Scientist: The surface this 76-residue minibinder covers on catabolic 3-dehydroquinase from Scheffersomyces stipitis is made of a strand, a neighbouring helix and the loops around them.

Target: MVKKVLLINGPNLNLLGTREPEKYGTTSLKDIEQAAQNQATAKQDGSEVLVYQNNTEGFIIDRIHLAKQEGVGFIIINAGAYTHTSVGIRDALLGTAIPFIEVHITNVHQREPFRHQSYLSDKAVAVICGLGVYGYTASVEYALNY

Starting binder: SSPITVNLRAKDPKLAALKILLGLQKVGVKPIVIELDDKGIIHVRVHFEVRADSDENGDYLVVFVDGVQKERIRVR

This is the structural model for those sequences.
């Protein structure tokens, strides 16, 4: 069983709770991160969720590299716009060989055509779209049972 | 192999999606794609492989998940 999970949120996800509430709801990123950490704490077995958000592609890459050194066993990533553009993040995930879930709050396949393609989806163990913030809840539960 | 797509409507689609995700995890299915659309329909896409086989006792359909044989079904 995986005991250490890293939750990564990419660019602009620090704005959750205030921007486009009809599309993303009113739950803040801090609320999402706290709920994910509470899911691990509730297991009472030393499980933990580490959290990270950054707008800068290179910092996300470096965070994934650090996760390998920390013994992170699973990554949950909402890479935001970088989902659709970043070979760098893809290669970091593949190079560290940490299993991961790709998650999106909205159903990206019902949005602009440029959101339909992902550099991550073909290598993820699961892709979860359109469950709102509950997508994070489901992803954390999957990861802690991996 | 080709993905299998299942579309379903549930009373609580977010809870149903979680149960599907964890249920598929228990049987070793991956990758798993789950999407909830704006009409409340859950779309589940999974991969498994089916092959025909035969021996002196009959004809079979053999089911593989992630390259592992899970079932061997006699079909005559």
């Amino acid at each position: 069983m995986v005991k250490k999970v890293l939750l990564i949120n990419g660019p602009n996800l620090n704005l959750l709770g205030t921007r486009e509430p009809e599309k993303y709801g009113t739950t803040s990123l801090k609320d999402i991160e706290q709920a994910a950490q509470n899911q691990a704490t509730a297991k009472q077995d030393g499980s933990e969720v580490l959290v990270y958000q950054n707008n800068t592609e290179g910092f996300i890459i470096d965070r994934i590299h650090l996760a390998k050194q920390e013994g992170v066993g699973f990554i949950i990533i909402n890479a935001g716009a970088y989902t659709h553009t970043s070979v760098g993040i893809r290669d970091a995930l593949l190079g560290t060989a940490i299993p991961f879930i790709e998650v999106h709050i909205t159903n990206v396949h019902q949005r602009e055509p440029f959101r339909h393609q992902s550099y991550l989806s073909d290598k993820a163990v699961a892709v979860i779209c359109g469950l709102g913030v509950y997508g994070y809840t489901a992803s954390v539960e999957y990861a802690l049972n991996y | 192999s080709s993905p299998i797509t299942v579309n379903l409507r549930a009373k609580d689609p977010k809870l149903a999606a979680l149960k599907i995700l964890l249920g598929l995890q228990k049987v070793g299915v991956k990758p798993i794609v789950i999407e909830l659309d704006d009409k409340g329909i859950i779309h589940v896409r999974v991969h498994f492989e089916v092959r025909a086989d035969s021996d002196e006792n009959g004809d079979y359909l053999v089911v593989f998940v992630d390259g592992v044989q899970k079932e061997r079904i006699r079909v005559r």

How do they meet?

Colleague: All structures and binding effects here are computed, not measured. The binder's first helix lies against target L131 and the helix carrying Y134, A138, E141, Y142 and N145. Its second strand, through I32, I34 and L36, forms backbone hydrogen bonds with target V125, V127 and C129.

Scientist: In the binder's helix, L21 rests on target A138 and Y142. Does the L21F mutant bind more tightly than the starting design?

Colleague: No, predicted binding is far weaker. The ring additionally reaches target I101, A126 and I128, but binder L18 loses target Y134 and E141. The extra bulk probably shifts the helix.

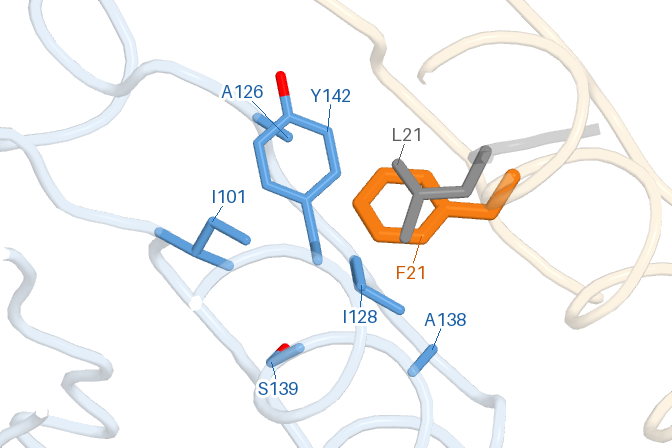
L21F, with the old side chain gray, the new one orange, and target residues including I101, A138 and Y142 blue. Here and below, any dashes link polar atoms that lie close in one sampled model; a bond that most other predictions lack is treated as absent in the text.

Scientist: On the binder's strand, V33 touches target V127. In which direction does V33M push binding?

Colleague: Nowhere much; the prediction stays put. Methionine keeps V127 and adds target H109, while binder E35 trades H109 for target N107, perhaps an even exchange. Valine stays.

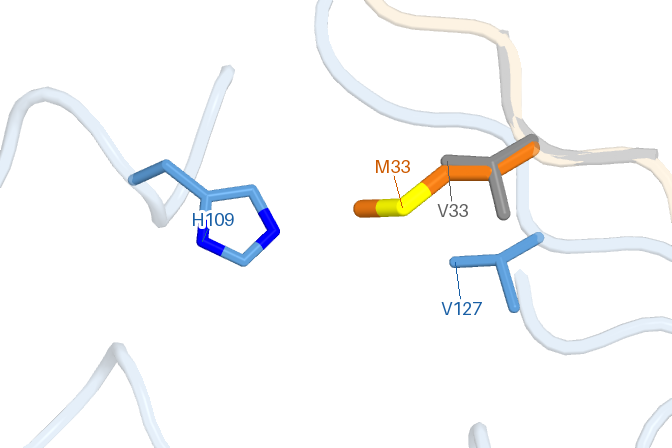
V33M beside target H109 and V127.

Scientist: The binder's last residue, R76, has no steady target contact. Is it true that R76D leaves binding unaffected?

Colleague: No, predicted binding rises, making this the best design so far. Aspartate makes no steady contact either, though binder Q25 gains a hydrogen bond to the backbone of target N145. The charge reversal might act at a distance, but the contacts don't establish that.

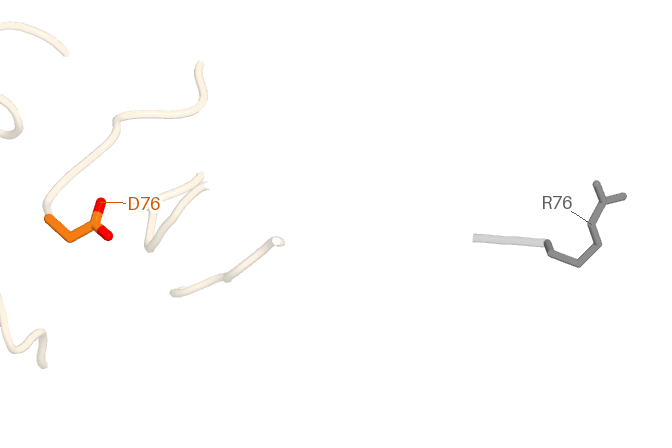
R76D, with the old binder laid onto the new pose and no target residue close enough to draw.

Scientist: With R76D kept, binder K14 touches target L131 and Y134, while binder Q25 nestles against target Y142 and N145, hydrogen-bonding to their backbones. Is K14I+Q25W harmful or helpful?

Colleague: Very harmful in the prediction, which yields no reliable pose. Losing glutamine's hydrogen bonds is a plausible cause, but this mutant cannot separate the edits.

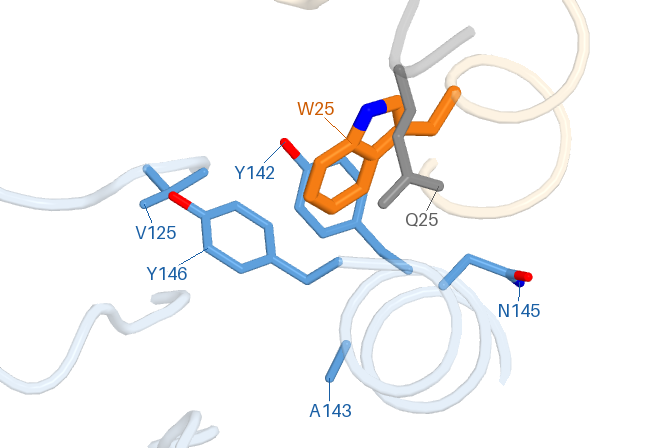
Q25W laid onto the earlier design's pose, near target Y142, N145 and Y146.

Scientist: On the binder's strand, E35 contacts target H109 and C129, and D37 grazes target N107 and Q110. Briefly, E35D+D37N and binding?

Colleague: The pair is predicted to impair it greatly. Neither new residue holds a steady contact, and binder D38 stops packing against Q110. Aspartate may be too short at position 35, though D37N could contribute.

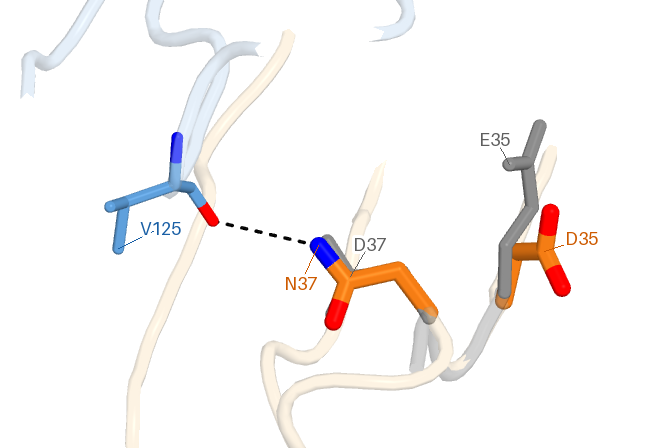
E35D+D37N with target V125, the old binder laid onto the new pose.

Scientist: Back to binder K14, against target L131 and Y134. Does K14M bind more tightly than the best design so far?

Colleague: No, modelled binding is much weaker. Methionine touches the same residues, so contacts don't explain it. Lysine's charge may matter.

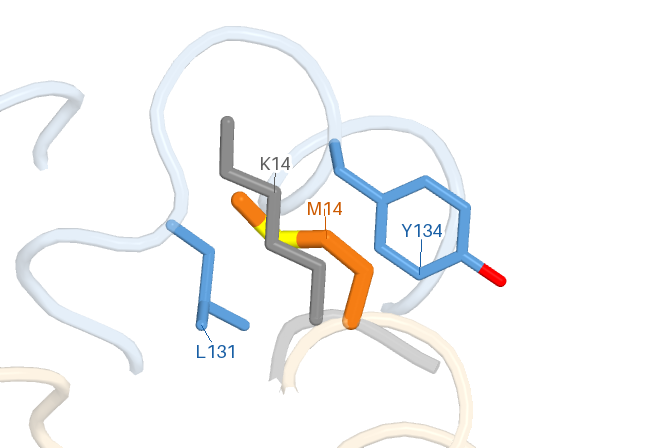
K14M beside target L131 and Y134.

Scientist: F48 sits in a binder loop without steady target contact. Which way does F48N push binding?

Colleague: Downward, by prediction. Asparagine also lacks steady contact, yet binder K30 loses its hydrogen bond to target Y146, and binder I32 its backbone bond to target V125. That suggests an indirect shift of the strand.

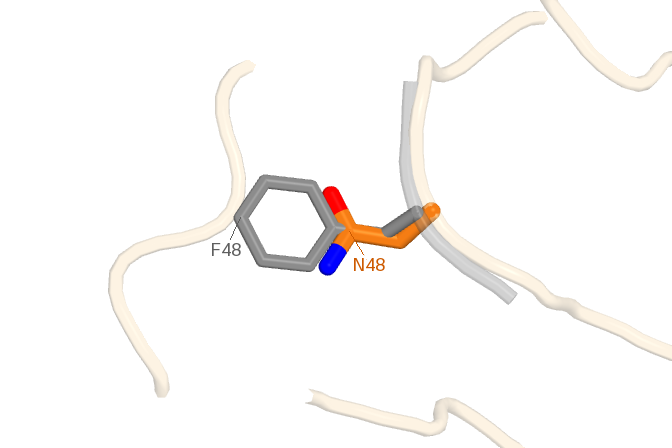
F48N, with no target residue close enough to draw.

Scientist: Binder Q25 bonds to the backbones of target Y142 and N145, and binder V33 touches target V127. Would Q25R+V33K leave binding unaffected?

Colleague: No, expected binding drops sharply. Arginine keeps the N145 bond but loses the Y142 one, and lysine leaves V127 to hydrogen-bond with target H109. Either loss could be responsible.

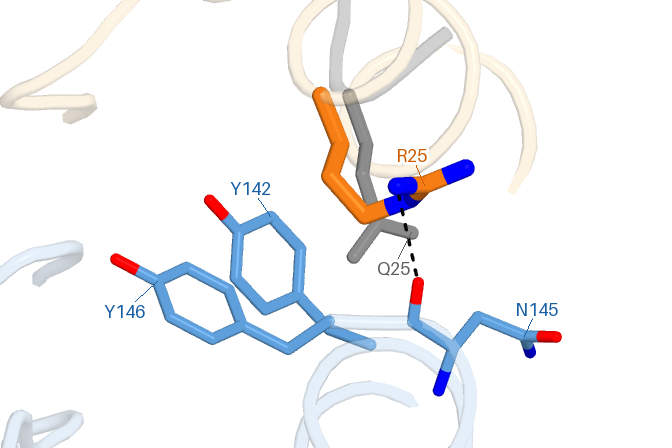
Q25R near target Y142, N145 and Y146.

Scientist: The binder's loop residue P31 brushes target A124 and V125, and its neighbour I32 pairs with the backbone of target V125 and V127. Is P31I+I32V harmful or helpful?

Colleague: Very harmful, as modelled. The new isoleucine reaches target A126, but position 32 loses its V125 bond, and binder K30 lets go of target V125 and Y146. This end of the strand seems to loosen, despite new hydrogen bonds from binder E35 farther along.

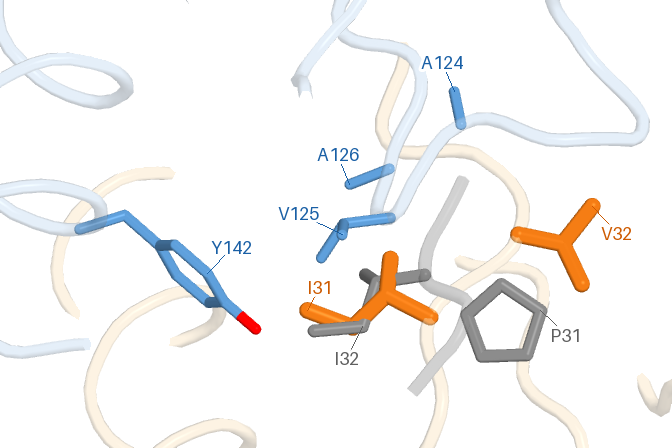
P31I+I32V with target A124, V125, A126 and Y142.

Scientist: Take binder Q25 alone, with its bonds to target Y142 and N145. Briefly, Q25W and binding?

Colleague: It severely impairs predicted binding, leaving no trustworthy pose, so tryptophan does damage without K14I. Its rigid ring probably cannot fit and reproduce glutamine's bonds.

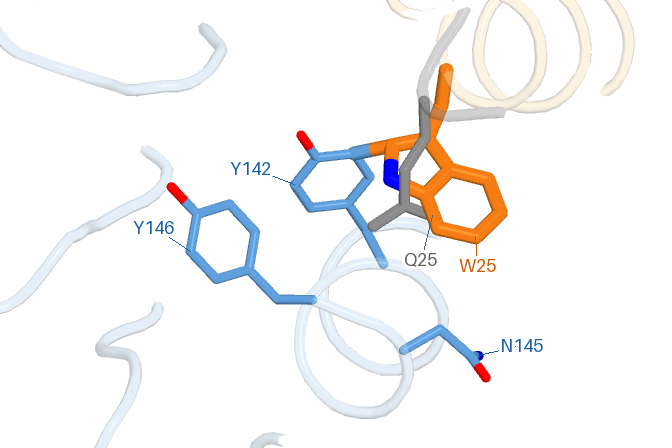
Q25W with target Y142, N145 and Y146.

Scientist: In the binder's loops, D38 lies against target Q110, hydrogen-bonding through backbone and side chain, while F48 has no steady contact. Does D38N+F48N bind more tightly than the best design so far?

Colleague: Yes, it is predicted to, and both edits join R76D. N38 keeps the Q110 contacts, N48 has no steady partner, and binder E35 gains a hydrogen bond to target H109. Since F48N alone hurts, D38N likely supplies the benefit, perhaps because a neutral amide suits this spot, though it may depend on N48.

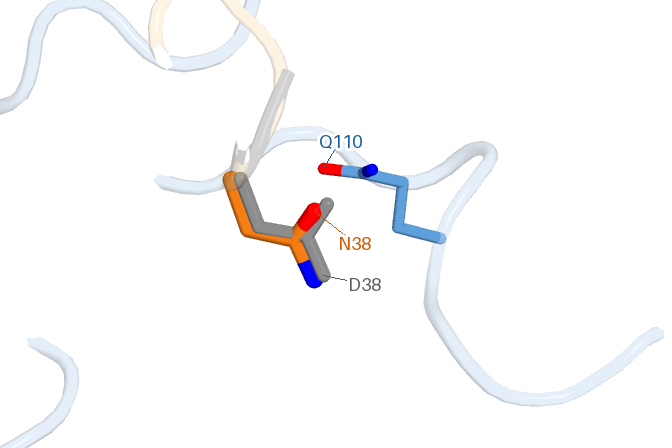
D38N beside target Q110.

Scientist: In the binder's helix, A17 sits against target L131; on its strand, D37 skims target N107 and Q110. In which direction does A17E+D37T push binding?

Colleague: Steeply downward in the prediction, with no dependable pose. A larger, charged glutamate probably suits the nonpolar L131 poorly, but D37T may share the blame.

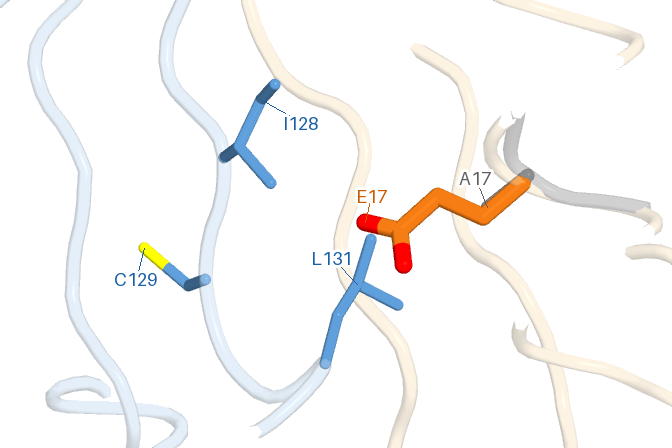
A17E laid onto the earlier design's pose, near target I128, C129 and L131.

Scientist: Binder L36 touches target L131, and its backbone bonds to target N107 and C129. Is it true that L36F leaves binding unaffected?

Colleague: No, computed binding falls a long way. Phenylalanine adds target G130, but the N107 bond goes, as do the bonds from binder K30 and I32 to target Y146 and V125. The larger ring may lever the strand out of place.

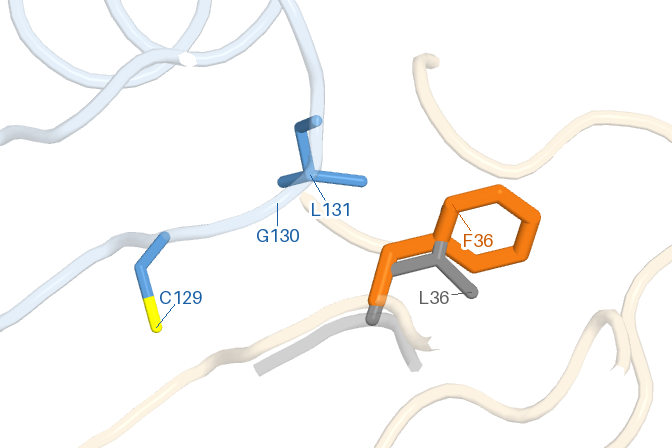
L36F beside target C129, G130 and L131.

Scientist: Binder Q25 still bonds to target Y142 and N145. Is Q25R by itself harmful or helpful?

Colleague: Neither; it is predicted to be roughly neutral, so glutamine stays. Arginine keeps the Y142 bond and trades N145 for contact with target Y146. A flexible hydrogen-bond donor seems acceptable here. That casts suspicion on V33K in the earlier pair, although the background differs.

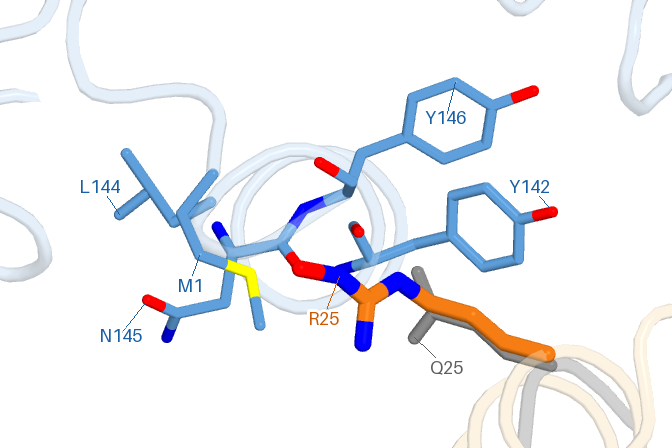
Q25R among target residues including Y142, N145 and Y146.

Scientist: The binder's helix residue L15 only grazes target Y134, while its strand residue I34 pairs with target V127 and C129. Briefly, L15P+I34A and binding?

Colleague: Predicted binding suffers badly. Proline still grazes Y134, and alanine touches C129 but loses both backbone bonds. Proline may distort the helix, and alanine favors strands less than isoleucine does; either could matter.

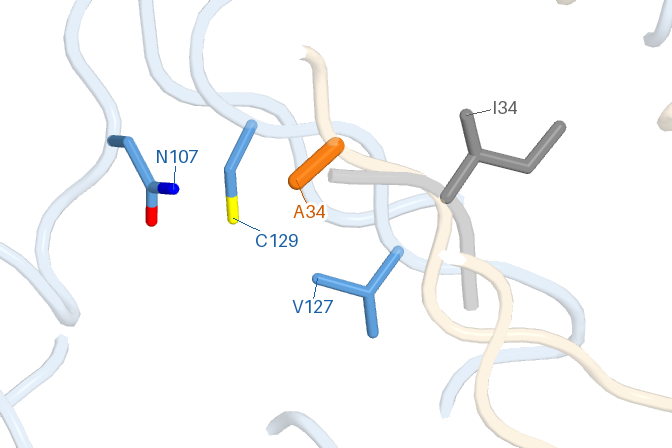
I34A with target N107, V127 and C129.

Scientist: Binder L18 covers target Y134, A138 and E141, and binder L21 meets target A138 and Y142. Does L18P+L21A bind more tightly than the best design so far?

Colleague: No, expected binding is far weaker, and no convincing pose emerges. Together the edits probably disrupt the helix and strip its nonpolar face.

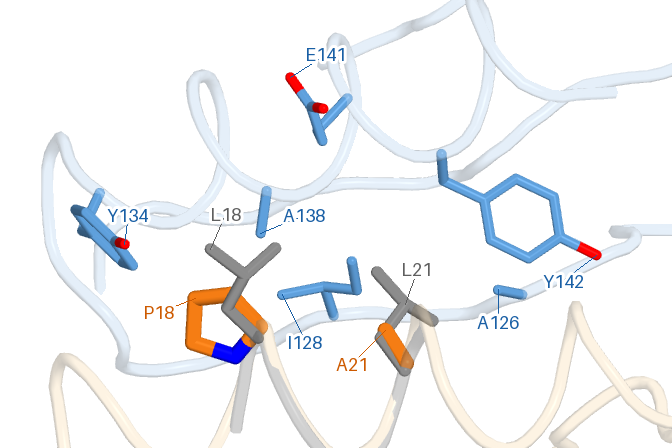
L18P+L21A laid onto the earlier design's pose, near target Y134, A138, E141 and Y142.

Scientist: On that binder helix, L22 leans on target E141. Which way does L22A push binding?

Colleague: Far downward, as modelled. Alanine has no steady contact, binder K30 loses target V125 and Y146, and binder I32 loses its V125 bond. Leucine's bulk may help seat the whole binder.

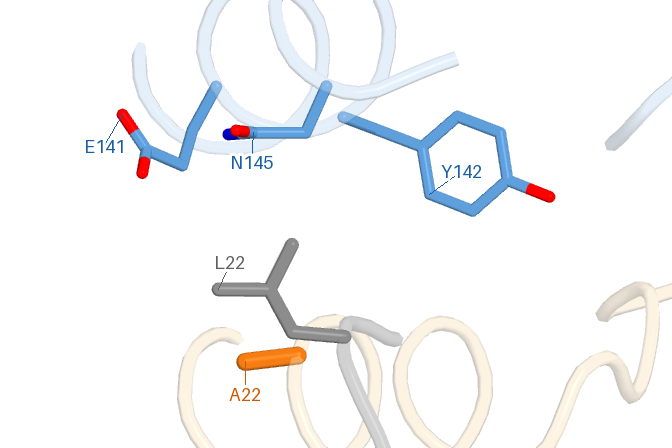
L22A near target E141, Y142 and N145.

Scientist: Neither P3 nor N48, both in binder loops, steadily touches the target. Would P3S+N48A leave binding unaffected?

Colleague: No, predicted binding drops greatly. The new residues lack steady contacts too, yet binder K30 again loses target V125 and Y146, and I32 its V125 bond. An indirect effect on the fold is possible, from either edit.

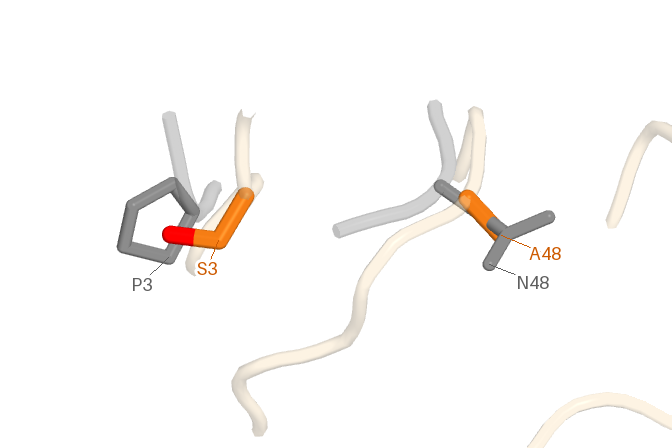
P3S+N48A, with no target residue close enough to draw.

Scientist: Which design is best overall?

Colleague: The one carrying D38N+F48N+R76D. It is predicted to bind far better than the start, with a confidently modelled interface.

Final binder: SSPITVNLRAKDPKLAALKILLGLQKVGVKPIVIELDNKGIIHVRVHNEVRADSDENGDYLVVFVDGVQKERIRVD

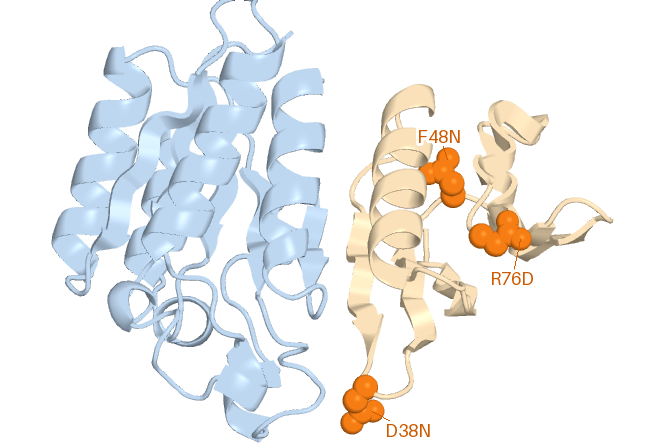
The final complex, with the target pale blue, the binder pale orange, and side chains differing from the start as orange spheres.

Scientist: So what does this target want from a binder?

Colleague: The predictions favor a strand whose I32, I34 and L36 pair with the backbone of target V125, V127 and C129, with valine or methionine at position 33. Beside it, they favor a helix presenting K14, a small A17 and leucines 18, 21 and 22 to target L131 and the Y134 to Y142 stretch.

Around that core they favor polar binder residues: glutamine or arginine at 25 for the backbone of target Y142, K30 for target Y146, E35 for target H109, and N38 for target Q110. Away from the interface, D76 is favored, while N48 has support only alongside N38.

They disfavor aromatic replacements at binder positions 21, 25 and 36, methionine at 14, alanine at 22 and, judging only from paired edits, helix prolines and smaller strand residues. Extra contacts alone don't promise better predicted binding, especially when the binder's K30 and I32 lose their hold.